# Designing an antibody Fv against an ETC complex I subunit

The target is an ETC complex I subunit from Burkholderiales.

Target sequence: MGKYRIAACPRQLPSGQFAAQVSIASGHGSASTDRVMRFHSEFASHDAAARYAVEQGIDWVRASTRPH

Starting Fv, with heavy and light chains each numbered sequentially: VH: QVQLVQSGAEVKKPGSSVKVSCKSSGGSIARYWVSWVRQAPGQGLDWMGGILPDVDIVAYAQKFQGRVTISADIFSNTAYMELNSLTSEDTAVYFCARDRERNLMGTLDVWGQGTTVTVSS VL: QSALTQPPAVSGTPGQRVTISCSGSDSNIGKFNVNWYQQFPGTAPKLLIYSNNKRPSVVPDRFSGSKSGTSASLAISGLQSEDEAEYYCAALDSSLTSIVFGGGTQLTVL

All structures and binding outcomes here are computational predictions, and none has been measured.

## The heavy CDR2 and light-chain loops

What happens when the starting design, the initial reference, receives heavy Val55→Asp and light Ser95→Asp?

Predicted binding is far weaker. In the reference, heavy Val55 rests against target Val61 and Arg62, and light Ser95 against target Ala7. The variant cannot be placed reliably. Burying a charge beside nonpolar side chains is a plausible cost at either position.

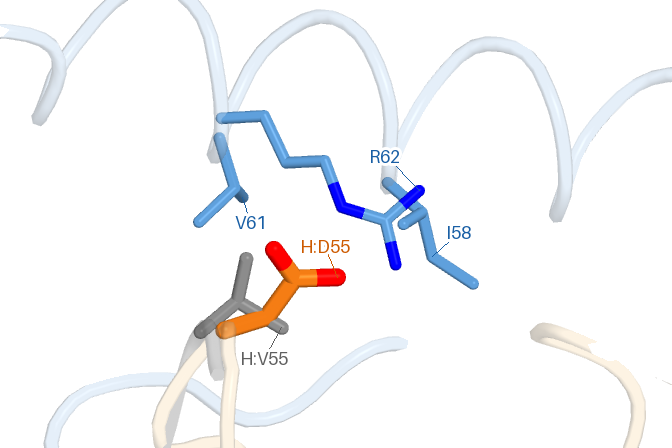
Heavy Val55→Asp is overlaid on the reference pose, with the old side chain gray, the new one orange, and target Ile58, Val61 and Arg62 blue. In every panel, a dashed line is a polar contact in that particular model; the text counts only contacts that most of the models share.

How does a variant with heavy Leu52→Phe and Val58→Ser plus light Asn33→Tyr and Ser95→Glu fare?

It ranks far worse. The original residues meet target Ile58, Gly2, Asp47 and Ala7, respectively. Three replacements are larger and might crowd the interface, but without a dependable structure the cause stays open.

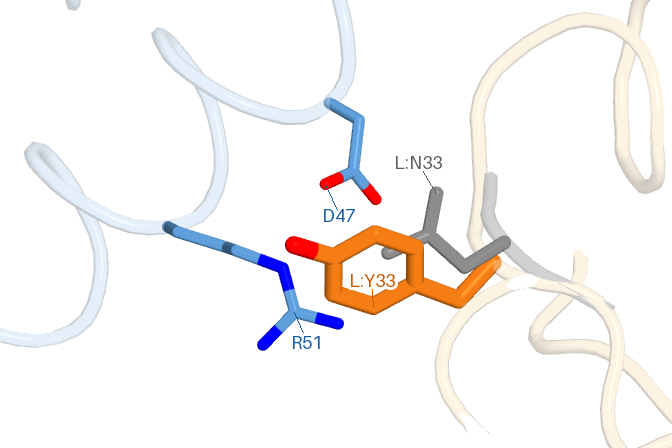
Light Asn33→Tyr is superimposed on the reference pose near target Asp47 and Arg51.

What do light Phe32→Asn and Leu96→Phe do together?

The modelled interaction gets stronger, and this variant becomes the reference. Light Phe32 leans on target His46, whereas Asn32 only grazes His46 and Asp47. Light Phe96 keeps the leucine's contacts with target Ala50 and Val54 and adds Ala8 and Arg51. The ring may better fill the space between strand and helix, though neither edit is tested alone.

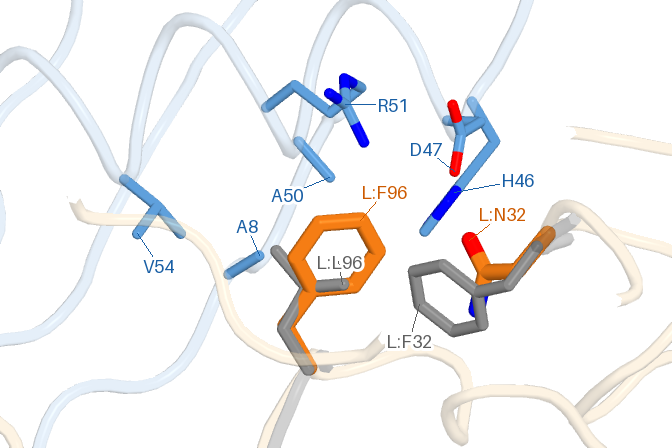
Light Leu96→Phe and Phe32→Asn appear with target Ala8, His46, Asp47, Ala50, Arg51 and Val54.

Where does heavy Val58→Ile, with light Asn32→His, Ser94→Asn and Ser95→Thr, leave the design?

It is far less likely to bind, by the model. Heavy Ile58 keeps the contact with target Gly2 and the backbone hydrogen bond to Tyr4, while light positions 32 and 94 remain peripheral. Light Thr95 retains a backbone bond to target Ala8 and picks up Ala7, as light Thr97 shifts from target Ala7 to Ile6. These small changes do not explain so large a drop.

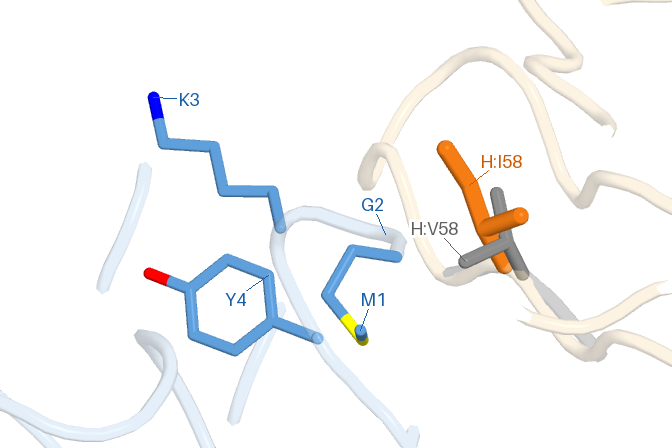
Heavy Val58→Ile is shown beside target Met1, Gly2, Lys3 and Tyr4.

## Along the target's helix

What follows from heavy Leu104→Phe and light Phe96→Lys?

The variant is expected to be a much weaker binder. Heavy Phe104 meets target Arg51, Val54 and Glu55, just as leucine does. Light Lys96 gains a salt bridge to target Asp47 but gives up Ala8 and Arg51. Elsewhere, target Arg62 loses its packing with heavy Arg31 and its hydrogen bond with heavy Asn103, and light Lys31 loses its backbone bond to target Asp47. The new charge pair apparently cannot repay these losses.

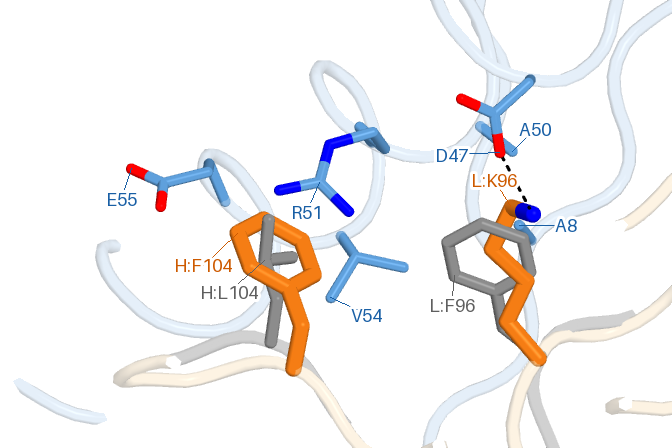
Light Phe96→Lys and heavy Leu104→Phe are drawn with target Ala8, Asp47, Ala50, Arg51, Val54 and Glu55.

How does the design respond to heavy Val55→Ile and Val58→Thr?

It ranks better, so both edits enter the reference. Heavy Ile55 reaches target Ile58 as well as Val61 and Arg62. Heavy Thr58 preserves the backbone pairing with target Tyr4 and adds a hydrogen bond to the backbone of Gly2. Both keep valine's branched shape, and together they seem to outweigh two costs: heavy Arg102 approaches the similarly charged target Arg62, and light Phe96 leaves target Val54.

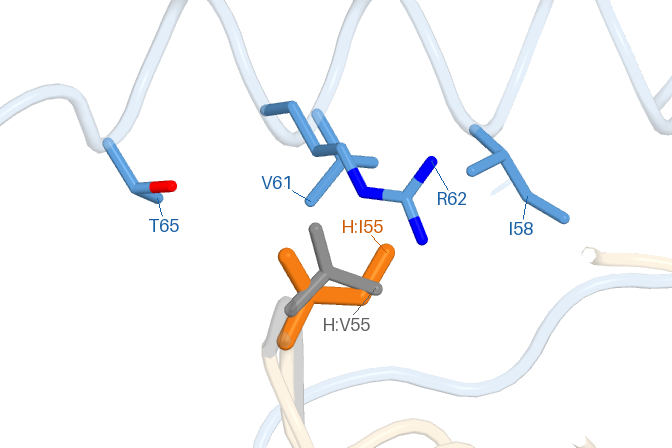
Heavy Val55→Ile appears beside target Ile58, Val61, Arg62 and Thr65.

What is the effect of heavy Arg102→Thr with light Lys31→Tyr?

Predicted binding is about the same, and the reference stands. Heavy Thr102 removes the positive charge near target Arg62 and only brushes Glu55. Light Tyr31 still lies against target His46 but lacks the backbone bond to Asp47. A gain and a loss may cancel, or neither may matter much.

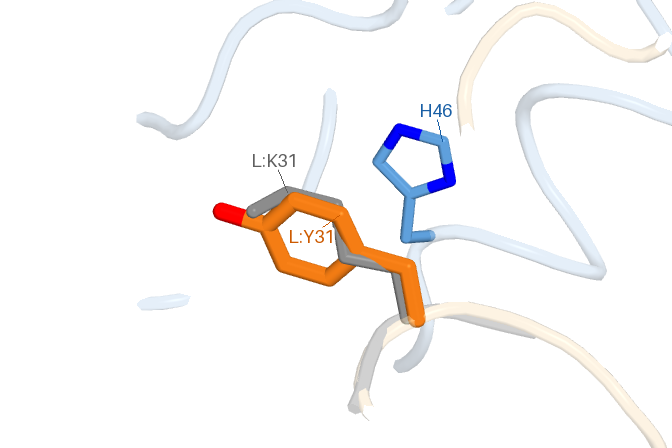
Light Lys31→Tyr is shown with target His46.

How do light Phe96→Leu and Thr97→Ala affect the design?

The modelled interaction gets much weaker. In the reference, light Phe96 touches target Ala8, Ala50 and Arg51, and light Thr97 touches target Ala7. Shrinking both probably removes useful packing, although the variant yields no trustworthy arrangement to inspect.

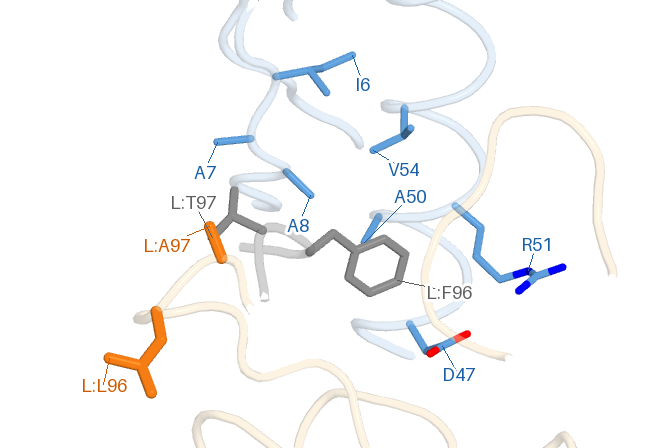
Light Phe96→Leu and Thr97→Ala are overlaid on the reference pose near target Ala7, Ala8, Ala50 and Arg51.

What comes of pairing heavy Ile55→Phe with light Lys31→Ser?

This pair ranks far worse. Heavy Ile55 fits against target Ile58, Val61 and Arg62, where a rigid ring may be too bulky. Serine may also be too short to replace light Lys31 against target His46. Both ideas are tentative because the variant's placement is uncertain.

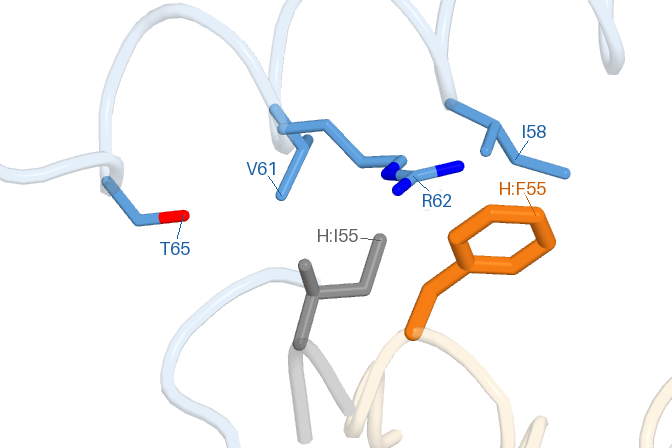
Heavy Ile55→Phe is drawn with target Ile58, Val61, Arg62 and Thr65.

## Polar contacts and the target's strand

How do heavy Asp54→Gln and Thr58→Ile change the prediction?

Binding becomes far less likely, by the model. Neutral glutamine cannot reproduce the salt bridge from heavy Asp54 to target Arg62, and isoleucine lacks the hydroxyl that heavy Thr58 offers the backbone of target Gly2. Either loss could matter, and no reliable complex emerges.

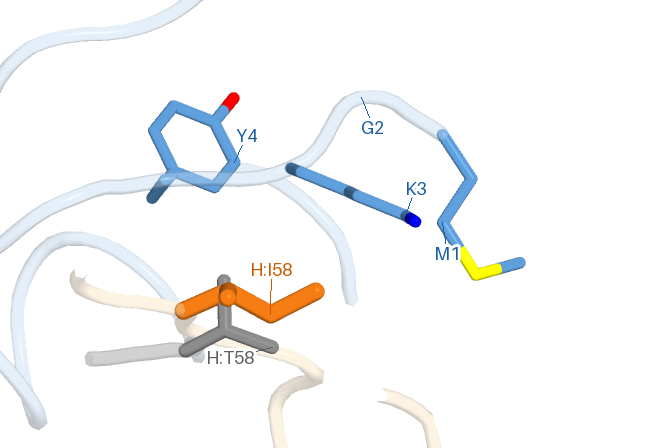
Heavy Thr58→Ile appears alongside target Met1, Gly2, Lys3 and Tyr4.

What results from heavy Trp33→Tyr with light Asn33→Ala, Ser94→Ala and Ile99→Val?

Predicted binding is stronger, and all four edits join the reference. Heavy Tyr33 skims target Ile6, where tryptophan has no consistent contact. Light Ala33 gives up asparagine's hydrogen bonds to target Asp47 and hardly touches it. Light position 94 stays at the fringe of target Ala8 and His46, and light position 99 makes no lasting contact in either form. The contacts do not explain the gain.

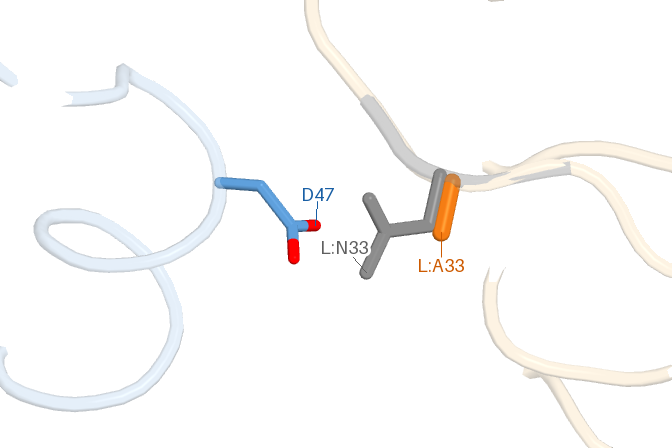
Light Asn33→Ala is shown next to target Asp47.

How does a variant carrying heavy Tyr33→Phe, Ile55→Val and Ile57→Val plus light Phe96→Leu compare?

A much weaker binder is expected. Heavy Phe33 loses the faint contact with target Ile6, heavy Val55 no longer reaches target Ile58, and heavy Val57 keeps target Ile6 but loses Tyr4. Light Leu96 retains the ring's partners and adds target Val54. Every edit trims a side chain, so looser overall packing is a reasonable inference.

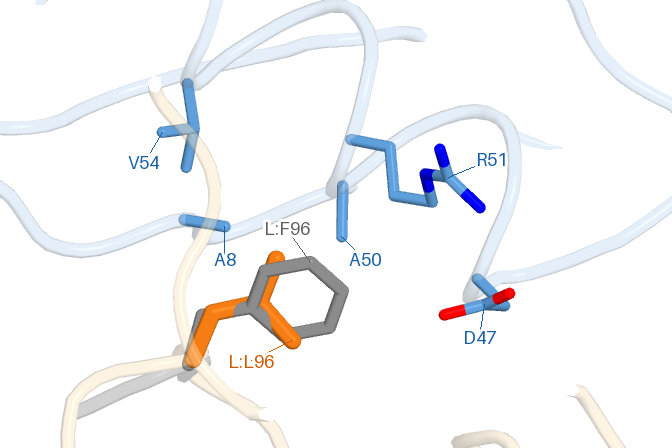
Light Phe96→Leu is drawn among target Ala8, Asp47, Ala50, Arg51 and Val54.

## The heavy CDR3 and its neighbours

What happens with heavy Leu52→Tyr and Asn103→Asp?

The variant ranks far worse. Both original residues lie against target Ile58, and heavy Asn103 hydrogen-bonds to target Glu55 and Arg62. Aspartate cannot donate as the amide does and may repel that glutamate, while tyrosine may crowd the helix. There is no well-defined complex to confirm either idea.

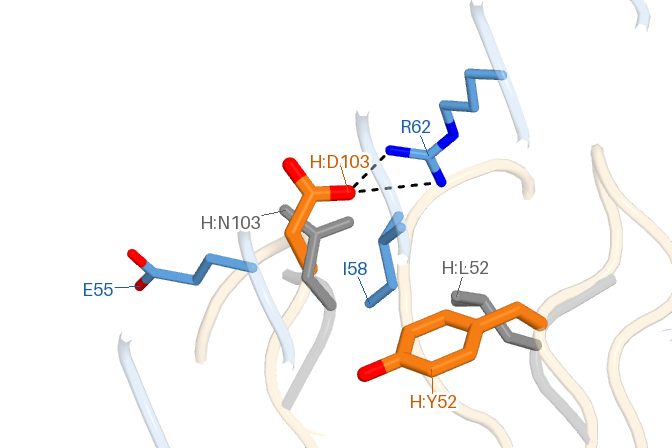
Heavy Asn103→Asp and Leu52→Tyr appear with target Glu55, Ile58 and Arg62.

What do heavy Ile55→Val, Ile57→Leu and Leu104→Ile do alongside light Ser95→Asn?

The modelled interaction gets weaker. Heavy Val55 loses target Ile58, while heavy Leu57 adds target Arg5 and Ile58 to its contacts with Tyr4 and Ile6. Heavy Ile104 gains target Val54, and light Asn95 forms an extra hydrogen bond to the backbone of target Ala8. Added contacts need not mean a better fit, and the shorter heavy residue 55 is only one possible cause.

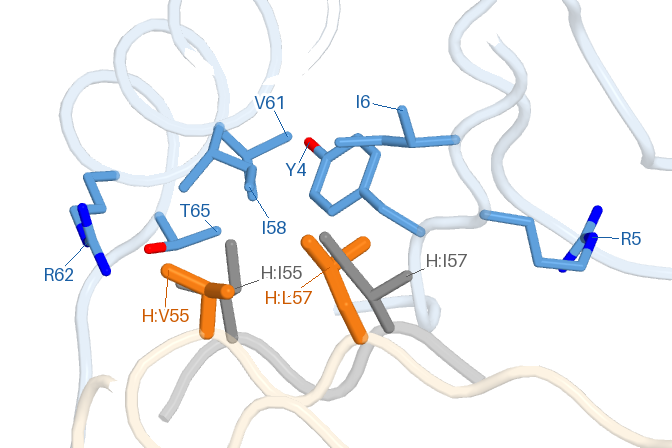
Heavy Ile57→Leu and Ile55→Val are shown with target Tyr4, Arg5, Ile6, Ile58, Val61 and Arg62.

How does the design fare with heavy Asn103→Tyr and light Lys31→Phe?

Predicted binding is far weaker. In the reference, heavy Asn103 bridges target Glu55 and Arg62, and light Lys31 meets target His46 and Asp47. The variant has no dependable placement. Since an earlier variant tolerates a ring at light position 31, suspicion falls more on replacing the compact heavy Asn103.

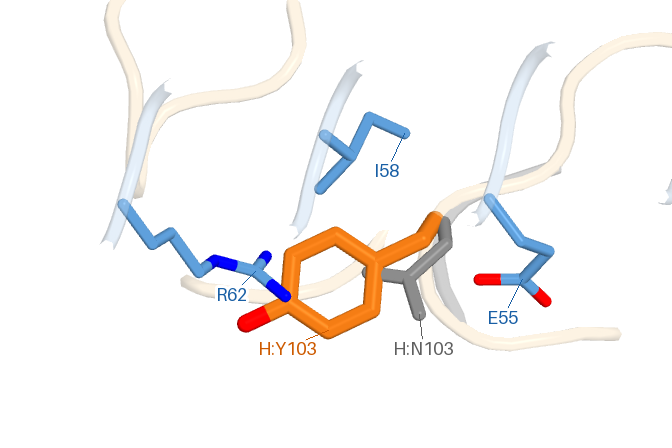
Heavy Asn103→Tyr is superimposed on the reference pose near target Glu55, Ile58 and Arg62.

## The whole interface

The best design ranks far better than the start. It carries heavy Trp33→Tyr, Val55→Ile and Val58→Thr, with light Phe32→Asn, Asn33→Ala, Ser94→Ala, Leu96→Phe and Ile99→Val.

Final sequence: VH: QVQLVQSGAEVKKPGSSVKVSCKSSGGSIARYYVSWVRQAPGQGLDWMGGILPDIDITAYAQKFQGRVTISADIFSNTAYMELNSLTSEDTAVYFCARDRERNLMGTLDVWGQGTTVTVSS VL: QSALTQPPAVSGTPGQRVTISCSGSDSNIGKNAVNWYQQFPGTAPKLLIYSNNKRPSVVPDRFSGSKSGTSASLAISGLQSEDEAEYYCAALDASFTSVVFGGGTQLTVL

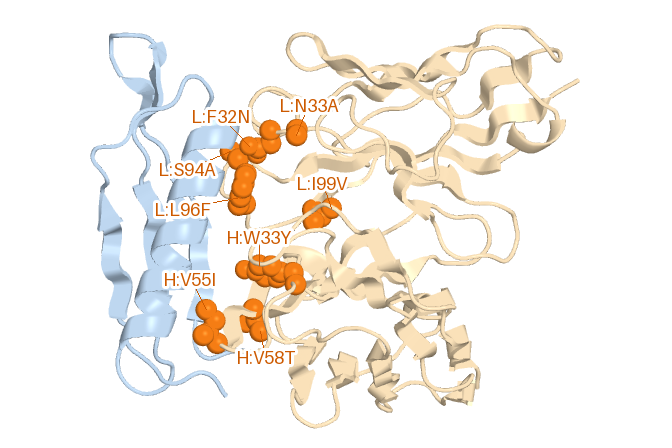
The final complex shows the target in pale blue and the binder in pale orange, with side chains that differ from the start as orange spheres.

Because every variant combines edits, preferences at single positions remain inferences. Along the target's helix, the predictions favor medium-sized aliphatic side chains: heavy Leu52 and Ile55 around target Ile58, and heavy Leu104 against target Arg51 and Glu55. They favor an aromatic ring at light position 96, spanning target Ala8, Ala50 and Arg51.

The favored polar groups are an acid at heavy position 54 for target Arg62 and a small amide at heavy position 103 between target Glu55 and Arg62. Heavy Asp56, Ile57 and Thr58 follow the target from Gly2 to Ile6 through backbone pairing, packing and a hydroxyl bond, while light Ser95 and Thr97 meet target Ala8 and Ala7.

The predictions argue against rings at heavy positions 52, 55 and 103, acids at heavy positions 55 and 103, larger residues at light position 95, and lysine or leucine in place of light Phe96. They also disfavor shortening heavy Ile55 or putting isoleucine at heavy position 58.